A nanobody against an FeS cluster biogenesis protein

A crowded, charged surface is a hard place to bind, because every polar group buried there gives up water and needs a partner in return. This site, on an FeS cluster biogenesis domain-containing protein from Actinomycetota, set a largely basic helix beside loops and strands bearing acidic side chains. The binder was a 116-residue nanobody.

Target: MDTDTAVLTVTPKAARKAHALAEKEGRPDAALRLRVVAGGCSGFSYELSFTDAPEPDDHVIEVEGFRVLVDPRSAPIVRGSTLEFNDALLGGGLKVLNPQATHECACGESFSI

Starting binder: QVQLVESGGGLVRTGGSLRLSCAASGSTSKRSSMKWYRQAPGLQREWIATIGRKRPASYASSVEGRFTGSRENEETVYLYLNNLEPEDTAVYYCEVFNPDEDEDYWGQGTQVTVSS

Here is the predicted structure of the unmutated complex.
Amino acid sequence: MDTDTAVLTVTPKAARKAHALAEKEGRPDAALRLRVVAGGCSGFSYELSFTDAPEPDDHVIEVEGFRVLVDPRSAPIVRGSTLEFNDALLGGGLKVLNPQATHECACGESFSI
Amino acid sequence: QVQLVESGGGLVRTGGSLRLSCAASGSTSKRSSMKWYRQAPGLQREWIATIGRKRPASYASSVEGRFTGSRENEETVYLYLNNLEPEDTAVYYCEVFNPDEDEDYWGQGTQVTVSS
């Protein structure tokens, strides 16, 4: 395995669905920001939000013309993760699959490494 | 329902140029981005360009610098194909996602053939 593992892999389906959600909110040119925040029952959780203003030091992942941003503090925590879209659950949606996560809360809203 | 019609394909020599167009009609959201894909024989469909509303167009690395996308209006986009190579031979499709119906719409495609 090379030493330069990608910060985040975004599947084409996730990019298309995220782009569609941004369009539905009236923000077709926005990017999706993935941020790891402290909180939840297991210590960390993911925060997804739309923004029109990337920061200069963001990690930018572009798939099919849609940008996903990861701030420098979140990048090491999510490195190697995949952002996918899953509609197998009621209220499903964008999911982060993080190989570094060793435990996830039963509620599914938090994780630890 | 959305109907997409691609046009402008044809046979050209290496180094030639074409302009493709995609016209959307029906109950299209005027906020949607329109995208171009292509599919060469025996290969998977490949994304090549996204034509947004306010941002500059985005391109796959395989076509950047040679292809230029533009929007004429809410329903019509173009893709200018320049310096064509035999490897650009494919059926070219446009696509739009309608967020109100949660559906992707595709045209039937237009054939581009580049001879050596």

Numbering runs sequentially along each chain rather than by an antibody scheme. Every structure and outcome here came from a model's prediction, not an experiment. Each variant was built on the best design so far, the incumbent. Changed residues always belong to the binder.

1. Asp104→Arg replaced a CDR3 residue with no steady target contact. In predicted binding, the variant was on par with the incumbent, which stayed. Arg104 lay against the target's Arg16, where repulsion between like charges may have cancelled the benefit of touching.

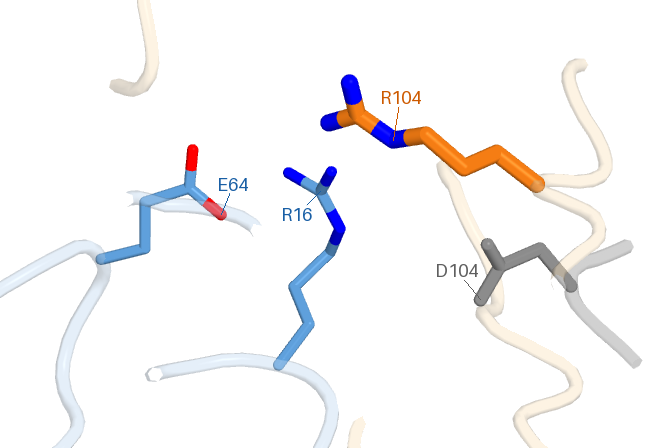
Asp104→Arg near the target's Arg16 and Glu64, with the old side chain gray, the new one orange and target residues blue. Throughout, dashed lines are the polar contacts of just the one model drawn; the description keeps to bonds found in a majority of the models.

2. Arg31→Tyr and Lys35→Leu in CDR1 came with Lys54→Asn and Arg55→Tyr in CDR2. On the target, Arg31 had touched Gly26, Lys35 had paired with Glu64, Lys54's backbone had bonded to Asp29, and Arg55 had met Asp29, Gly65 and Arg67. The variant was predicted to bind far less strongly than the incumbent. No reliable pose emerged, though removing four positive charges, several near target acids, was a plausible cause.

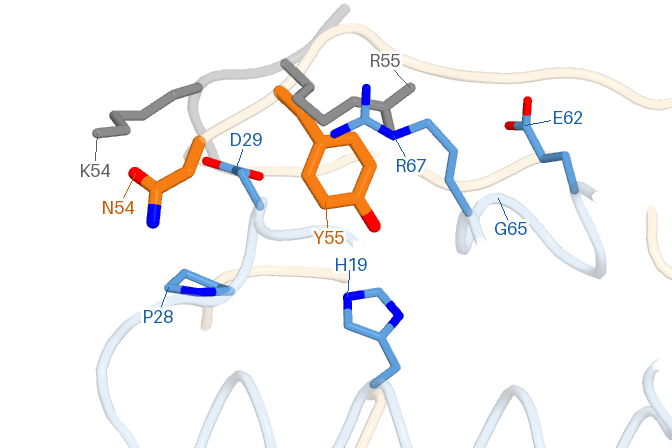
Arg55→Tyr and Lys54→Asn, laid onto the earlier pose, near the target's Asp29, Glu62, Gly65 and Arg67.

3. Pro99→Asp altered a CDR3 residue resting on the target's Lys24. The predicted effect on binding was a decrease. Asp99 formed salt bridges with the target's Lys17 and Lys24, but the binder's Asp102 now sat near the target's Asp87. That repulsion, or the loss of proline's rigidity, may have outweighed the new pairs.

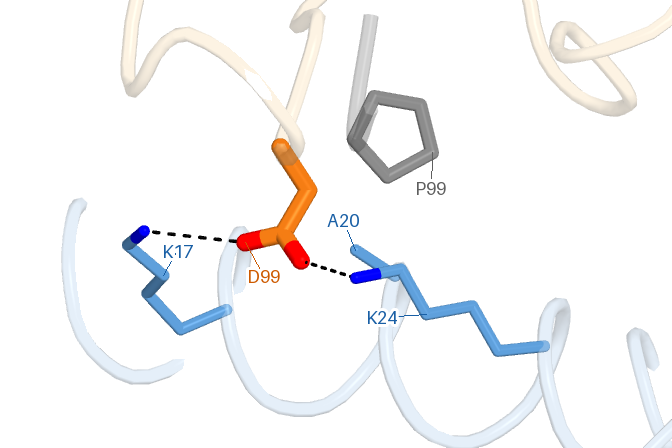
Pro99→Asp, with the old binder laid onto the new pose, beside the target's Lys17, Ala20 and Lys24.

4. Gly52→Glu added a side chain where CDR2 had only grazed the target's Asp29. This presumably made the binder inferior to the incumbent. Glu52 hydrogen-bonded to the target's His19, but the binder's Ser33 lost its own bond there. The new acid also approached the target's Glu23, probably adding repulsion.

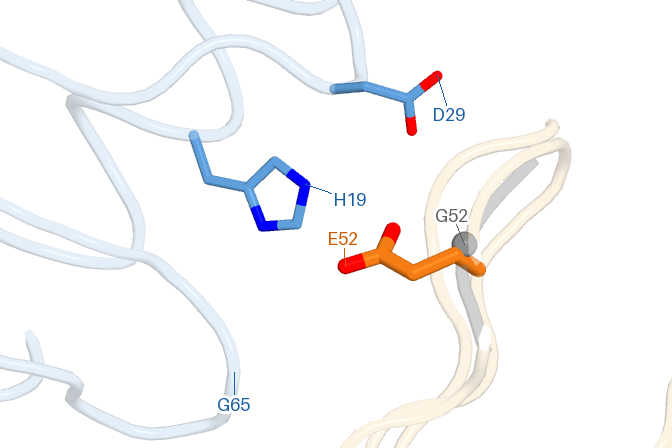
Gly52→Glu near the target's His19, Asp29 and Gly65.

5. Thr50→Asp and Lys54→Arg changed two CDR2 residues, which had bonded to the target's Glu64 backbone and Asp29, respectively. Modelled binding was far weaker than the incumbent's. There was no trustworthy pose to inspect, but an acid placed beside Glu64 was the likelier culprit.

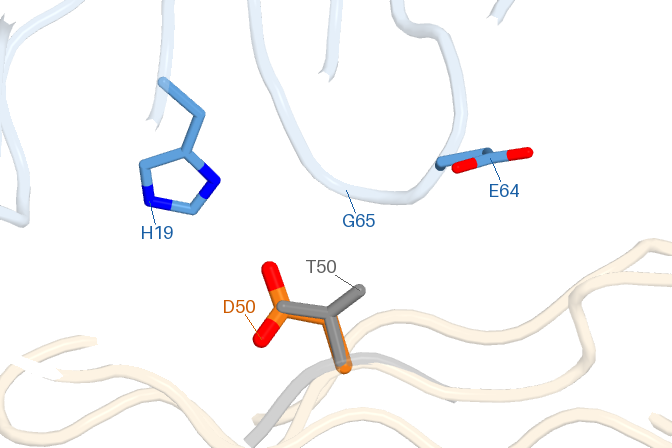
Thr50→Asp near the target's His19, Glu64 and Gly65.

6. Arg31→Lys and Arg53→His replaced one residue touching the target's Gly26 and another whose backbone bonded to its Asp29. The predicted effect was negligible, and the incumbent stayed. Lys31 touched the target's Pro28 instead, while His53 kept the backbone bond, which needed no particular side chain.

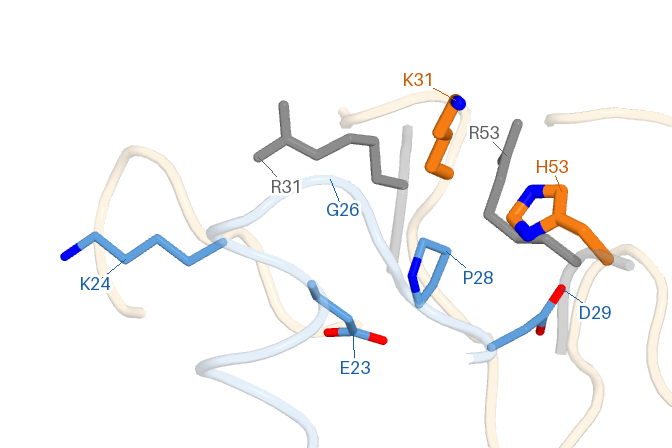
Arg31→Lys and Arg53→His beside the target's Gly26, Pro28 and Asp29.

7. Phe97→Trp enlarged the CDR3 ring lying on the target's Ala20. In predicted binding, the variant was inferior to the incumbent. Trp97 reached the target's Arg16 and Lys17 too, but the binder's Ser33 lost a hydrogen bond to the target's Glu23. The bigger ring may have disturbed the fit along the helix.

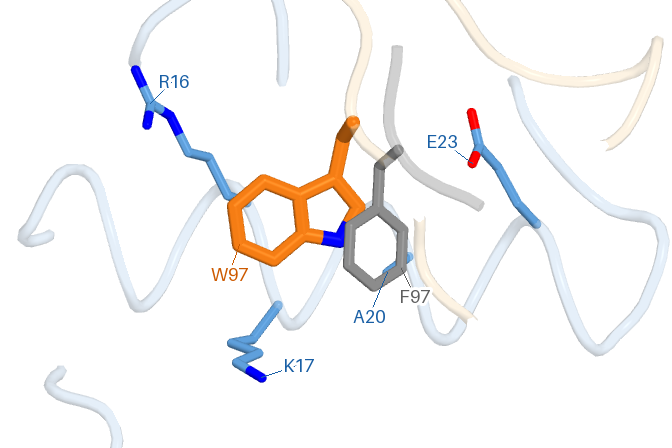
Phe97→Trp against the target's Arg16, Lys17, Ala20 and Glu23.

8. Ser33→Tyr replaced a CDR1 residue bonded to the target's His19 and Glu23, and Arg55→Lys shortened the residue spanning its Asp29, Gly65 and Arg67. The variant was expected to engage the target less strongly than the incumbent. Tyr33 merely leaned on His19, and Lys55 missed the Gly65 backbone. Both changes sacrificed hydrogen bonds, so either could have been responsible.

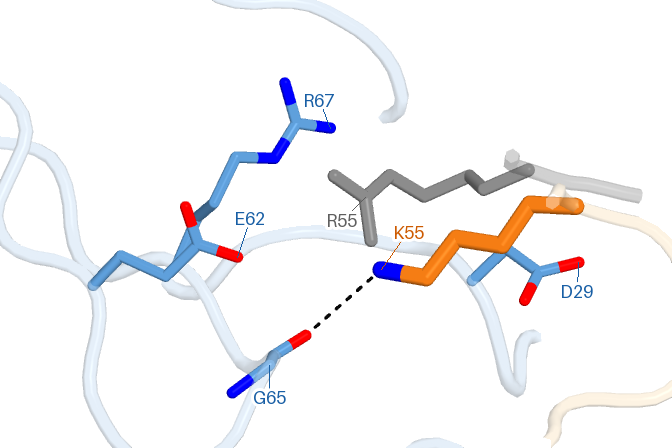
Arg55→Lys near the target's Asp29, Glu62, Gly65 and Arg67.

9. Arg31→Lys, at the contact with the target's Gly26, was paired with Asp104→Lys, where there had been no steady contact. Predicted binding increased, and this variant became the incumbent. Lys31 still touched Gly26, Lys104 sat near the like-charged target Arg16, and hydrogen bonds to the target's Glu23 and Glu64 disappeared. These contacts did not explain the gain.

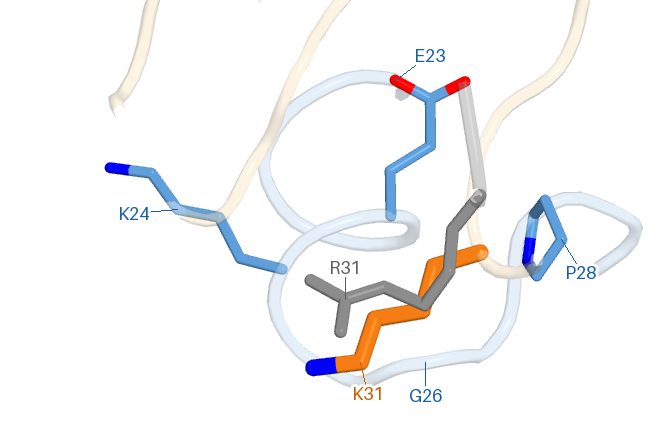
Arg31→Lys near the target's Glu23, Lys24, Gly26 and Pro28.

10. Lys104→Tyr removed the positive charge facing the target's Arg16. The change presumably made the binder superior to the incumbent, and it was carried forward. Tyr104 packed against Arg16, which also gained a hydrogen bond from the binder's Tyr37 and a salt bridge from its Glu95. A neutral aromatic ring probably offered the contact Arg104 had made without the repulsion.

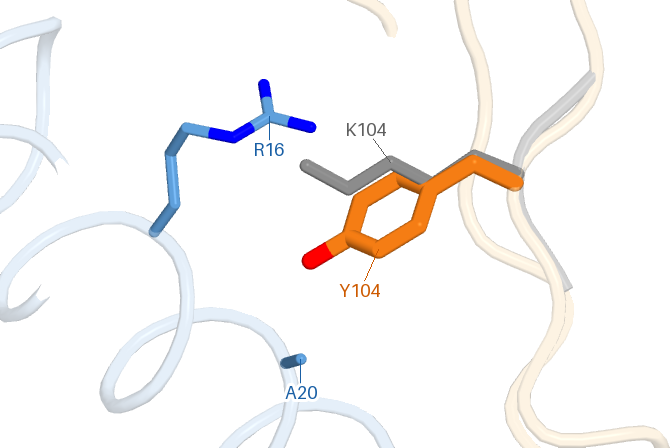
Lys104→Tyr beside the target's Arg16 and Ala20.

11. Arg53→Leu came with Glu95→Thr, Pro99→Ser and Tyr104→Ile. On the target, Arg53 had met Pro28 and Asp29, Pro99 had covered Glu23 and Lys24, and Glu95 and Tyr104 had held Arg16. The variant was predicted to bind far less strongly than the incumbent. Thr95 and Ile104 made no steady contact, and Leu53 lacked the Asp29 bond. Releasing Arg16 probably contributed, although no change was isolated.

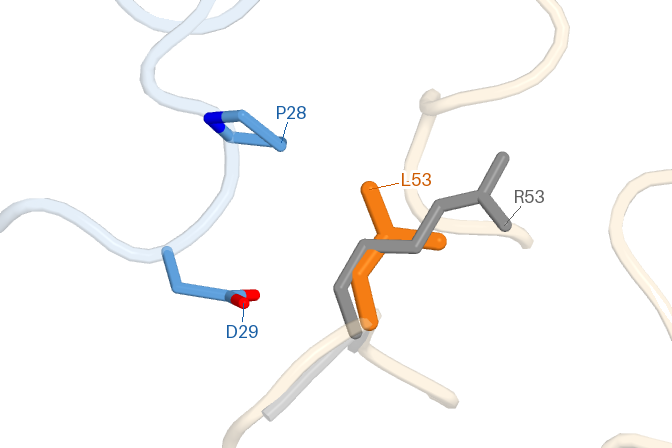
Arg53→Leu beside the target's Pro28 and Asp29.

12. Lys54→Arg, this time alone, changed a residue whose backbone bonded to the target's Asp29. Computed binding was essentially unaltered, so the incumbent stayed. Arg54 kept both the bond and the charge. This tolerance pointed to Thr50→Asp as the trouble in variant 5, albeit on an earlier incumbent.

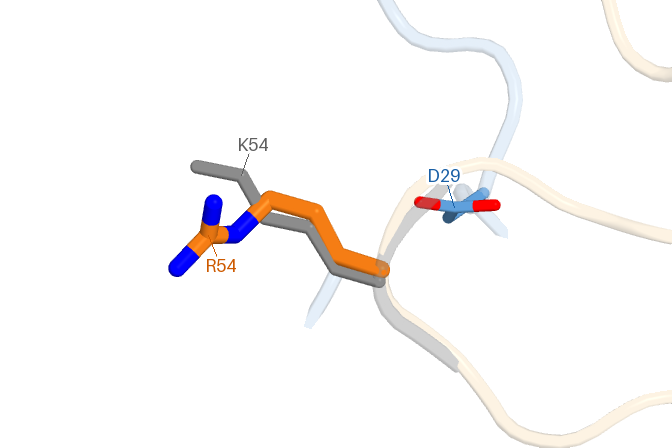
Lys54→Arg beside the target's Asp29.

13. Ser33→Pro, Arg53→Met, Lys54→Ile and Glu95→Asn came together. On the target, Ser33 had bonded to His19 and Glu23, Arg53 and Lys54 to Asp29, and Glu95 to Arg16. In predicted binding, the variant was far inferior to the incumbent. Without a credible pose, only chemistry offered clues: proline has neither a hydroxyl nor a backbone NH, and asparagine cannot form a salt bridge.

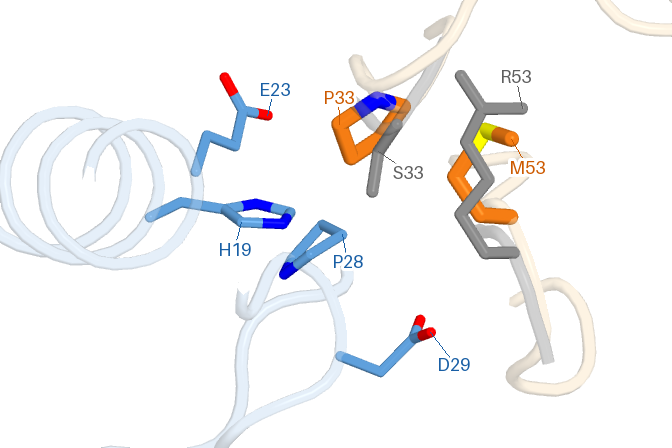
Ser33→Pro and Arg53→Met near the target's His19, Glu23, Pro28 and Asp29.

14. Thr28→Val and Asn98→Asp, at positions without steady contacts, accompanied Arg53→Val and Lys54→Arg, whose old residues had bonded to the target's Asp29. The variant was predicted to engage the target more strongly and became the incumbent. Both backbone bonds survived, Val53 rested on the target's Pro28 as arginine had, and the binder's Ser32 gained contact with the target's Glu23. Val28 and Asp98 stayed out of steady contact. Subtler loop positioning may have helped, but no single change could be credited.

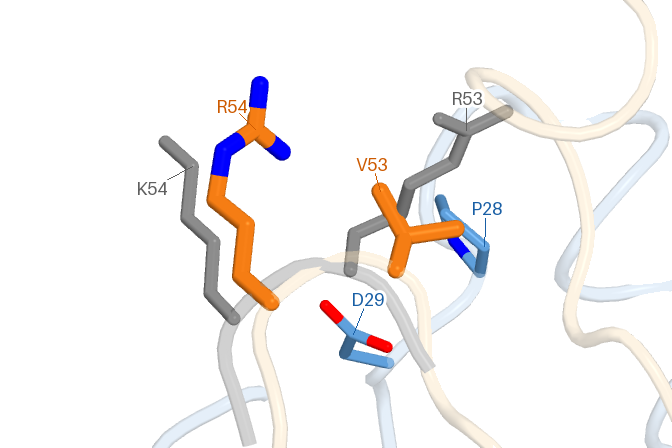
Arg53→Val and Lys54→Arg beside the target's Pro28 and Asp29.

15. Ser32→Leu, Ser33→Ile, Gly52→Arg and Arg55→Trp added bulk to CDR1 and CDR2. On the target, the serines had met Glu23 and His19, Gly52 had brushed Asp29, and Arg55's partners had included Glu62 and Gly65. The predicted effect was a large decrease in binding. Arg52 paired with Asp29, but Leu32 lost contact, Ile33 made no hydrogen bonds, and Trp55 gave up Glu62 and Gly65. One new salt bridge at position 52 apparently could not offset those losses.

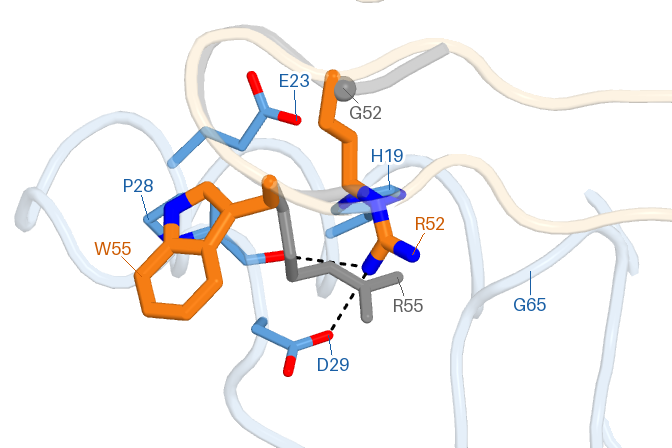
Arg55→Trp and Gly52→Arg, with the old binder laid onto the new pose, near the target's His19, Pro28, Asp29 and Gly65.

16. Ser32→Tyr, Glu95→Gln, Phe97→His and Pro99→Tyr all faced the target's helix. There, Glu95 had paired with Arg16, while the other three had together covered Ala20, Glu23 and Lys24. These changes presumably made the binder far inferior to the incumbent. No dependable pose was found, leaving crowding and the lost charge pair as untested explanations.

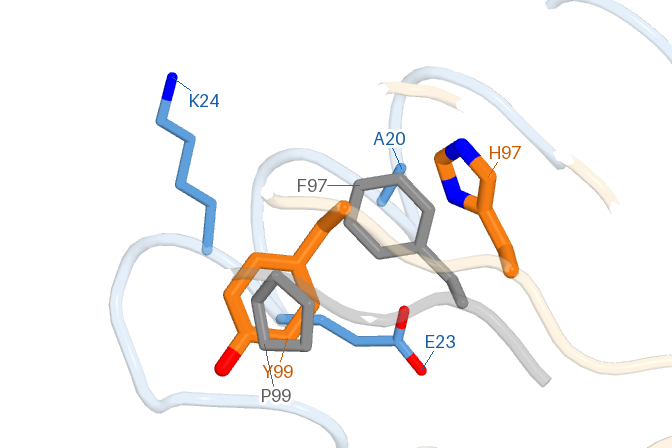
Pro99→Tyr and Phe97→His near the target's Ala20, Glu23 and Lys24.

Variant 14 was the best overall, with far better predicted binding than the start and a confidently modelled interface. It carried Thr28→Val, Arg31→Lys, Arg53→Val, Lys54→Arg, Asn98→Asp and Asp104→Tyr.

Final binder: QVQLVESGGGLVRTGGSLRLSCAASGSVSKKSSMKWYRQAPGLQREWIATIGVRRPASYASSVEGRFTGSRENEETVYLYLNNLEPEDTAVYYCEVFDPDEDEYYWGQGTQVTVSS

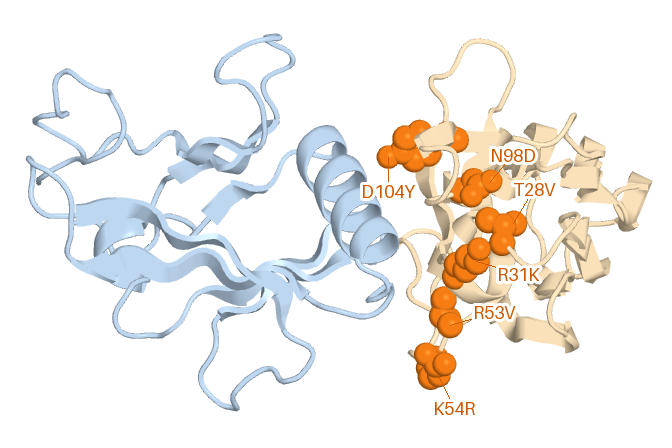
The whole final complex, with the target pale blue, the binder pale orange and side chains differing from the start as orange spheres.

Along the target's helix, the predictions favored surrounding Arg16 with an aromatic ring, an acid and a hydroxyl, supplied by the binder's Tyr104, Glu95 and Tyr37. They favored Phe97 and Pro99 over the target's Ala20, Glu23 and Lys24, with the binder's Asp102 pairing with Lys24 and its small, polar Ser33 bonding to His19 and Glu23.

Across the target's loops and strands, they favored neutral Thr50 at the Glu64 backbone and Arg55 reaching Glu62 and Gly65. Binder positions 53 and 54 held the target's Asp29 through their backbones and accepted some side-chain variety. The predictions argued against acids at binder positions 50, 52 and 99, a larger ring at 97 and, less certainly because those changes came in groups, replacing Ser33, Arg55 or Glu95.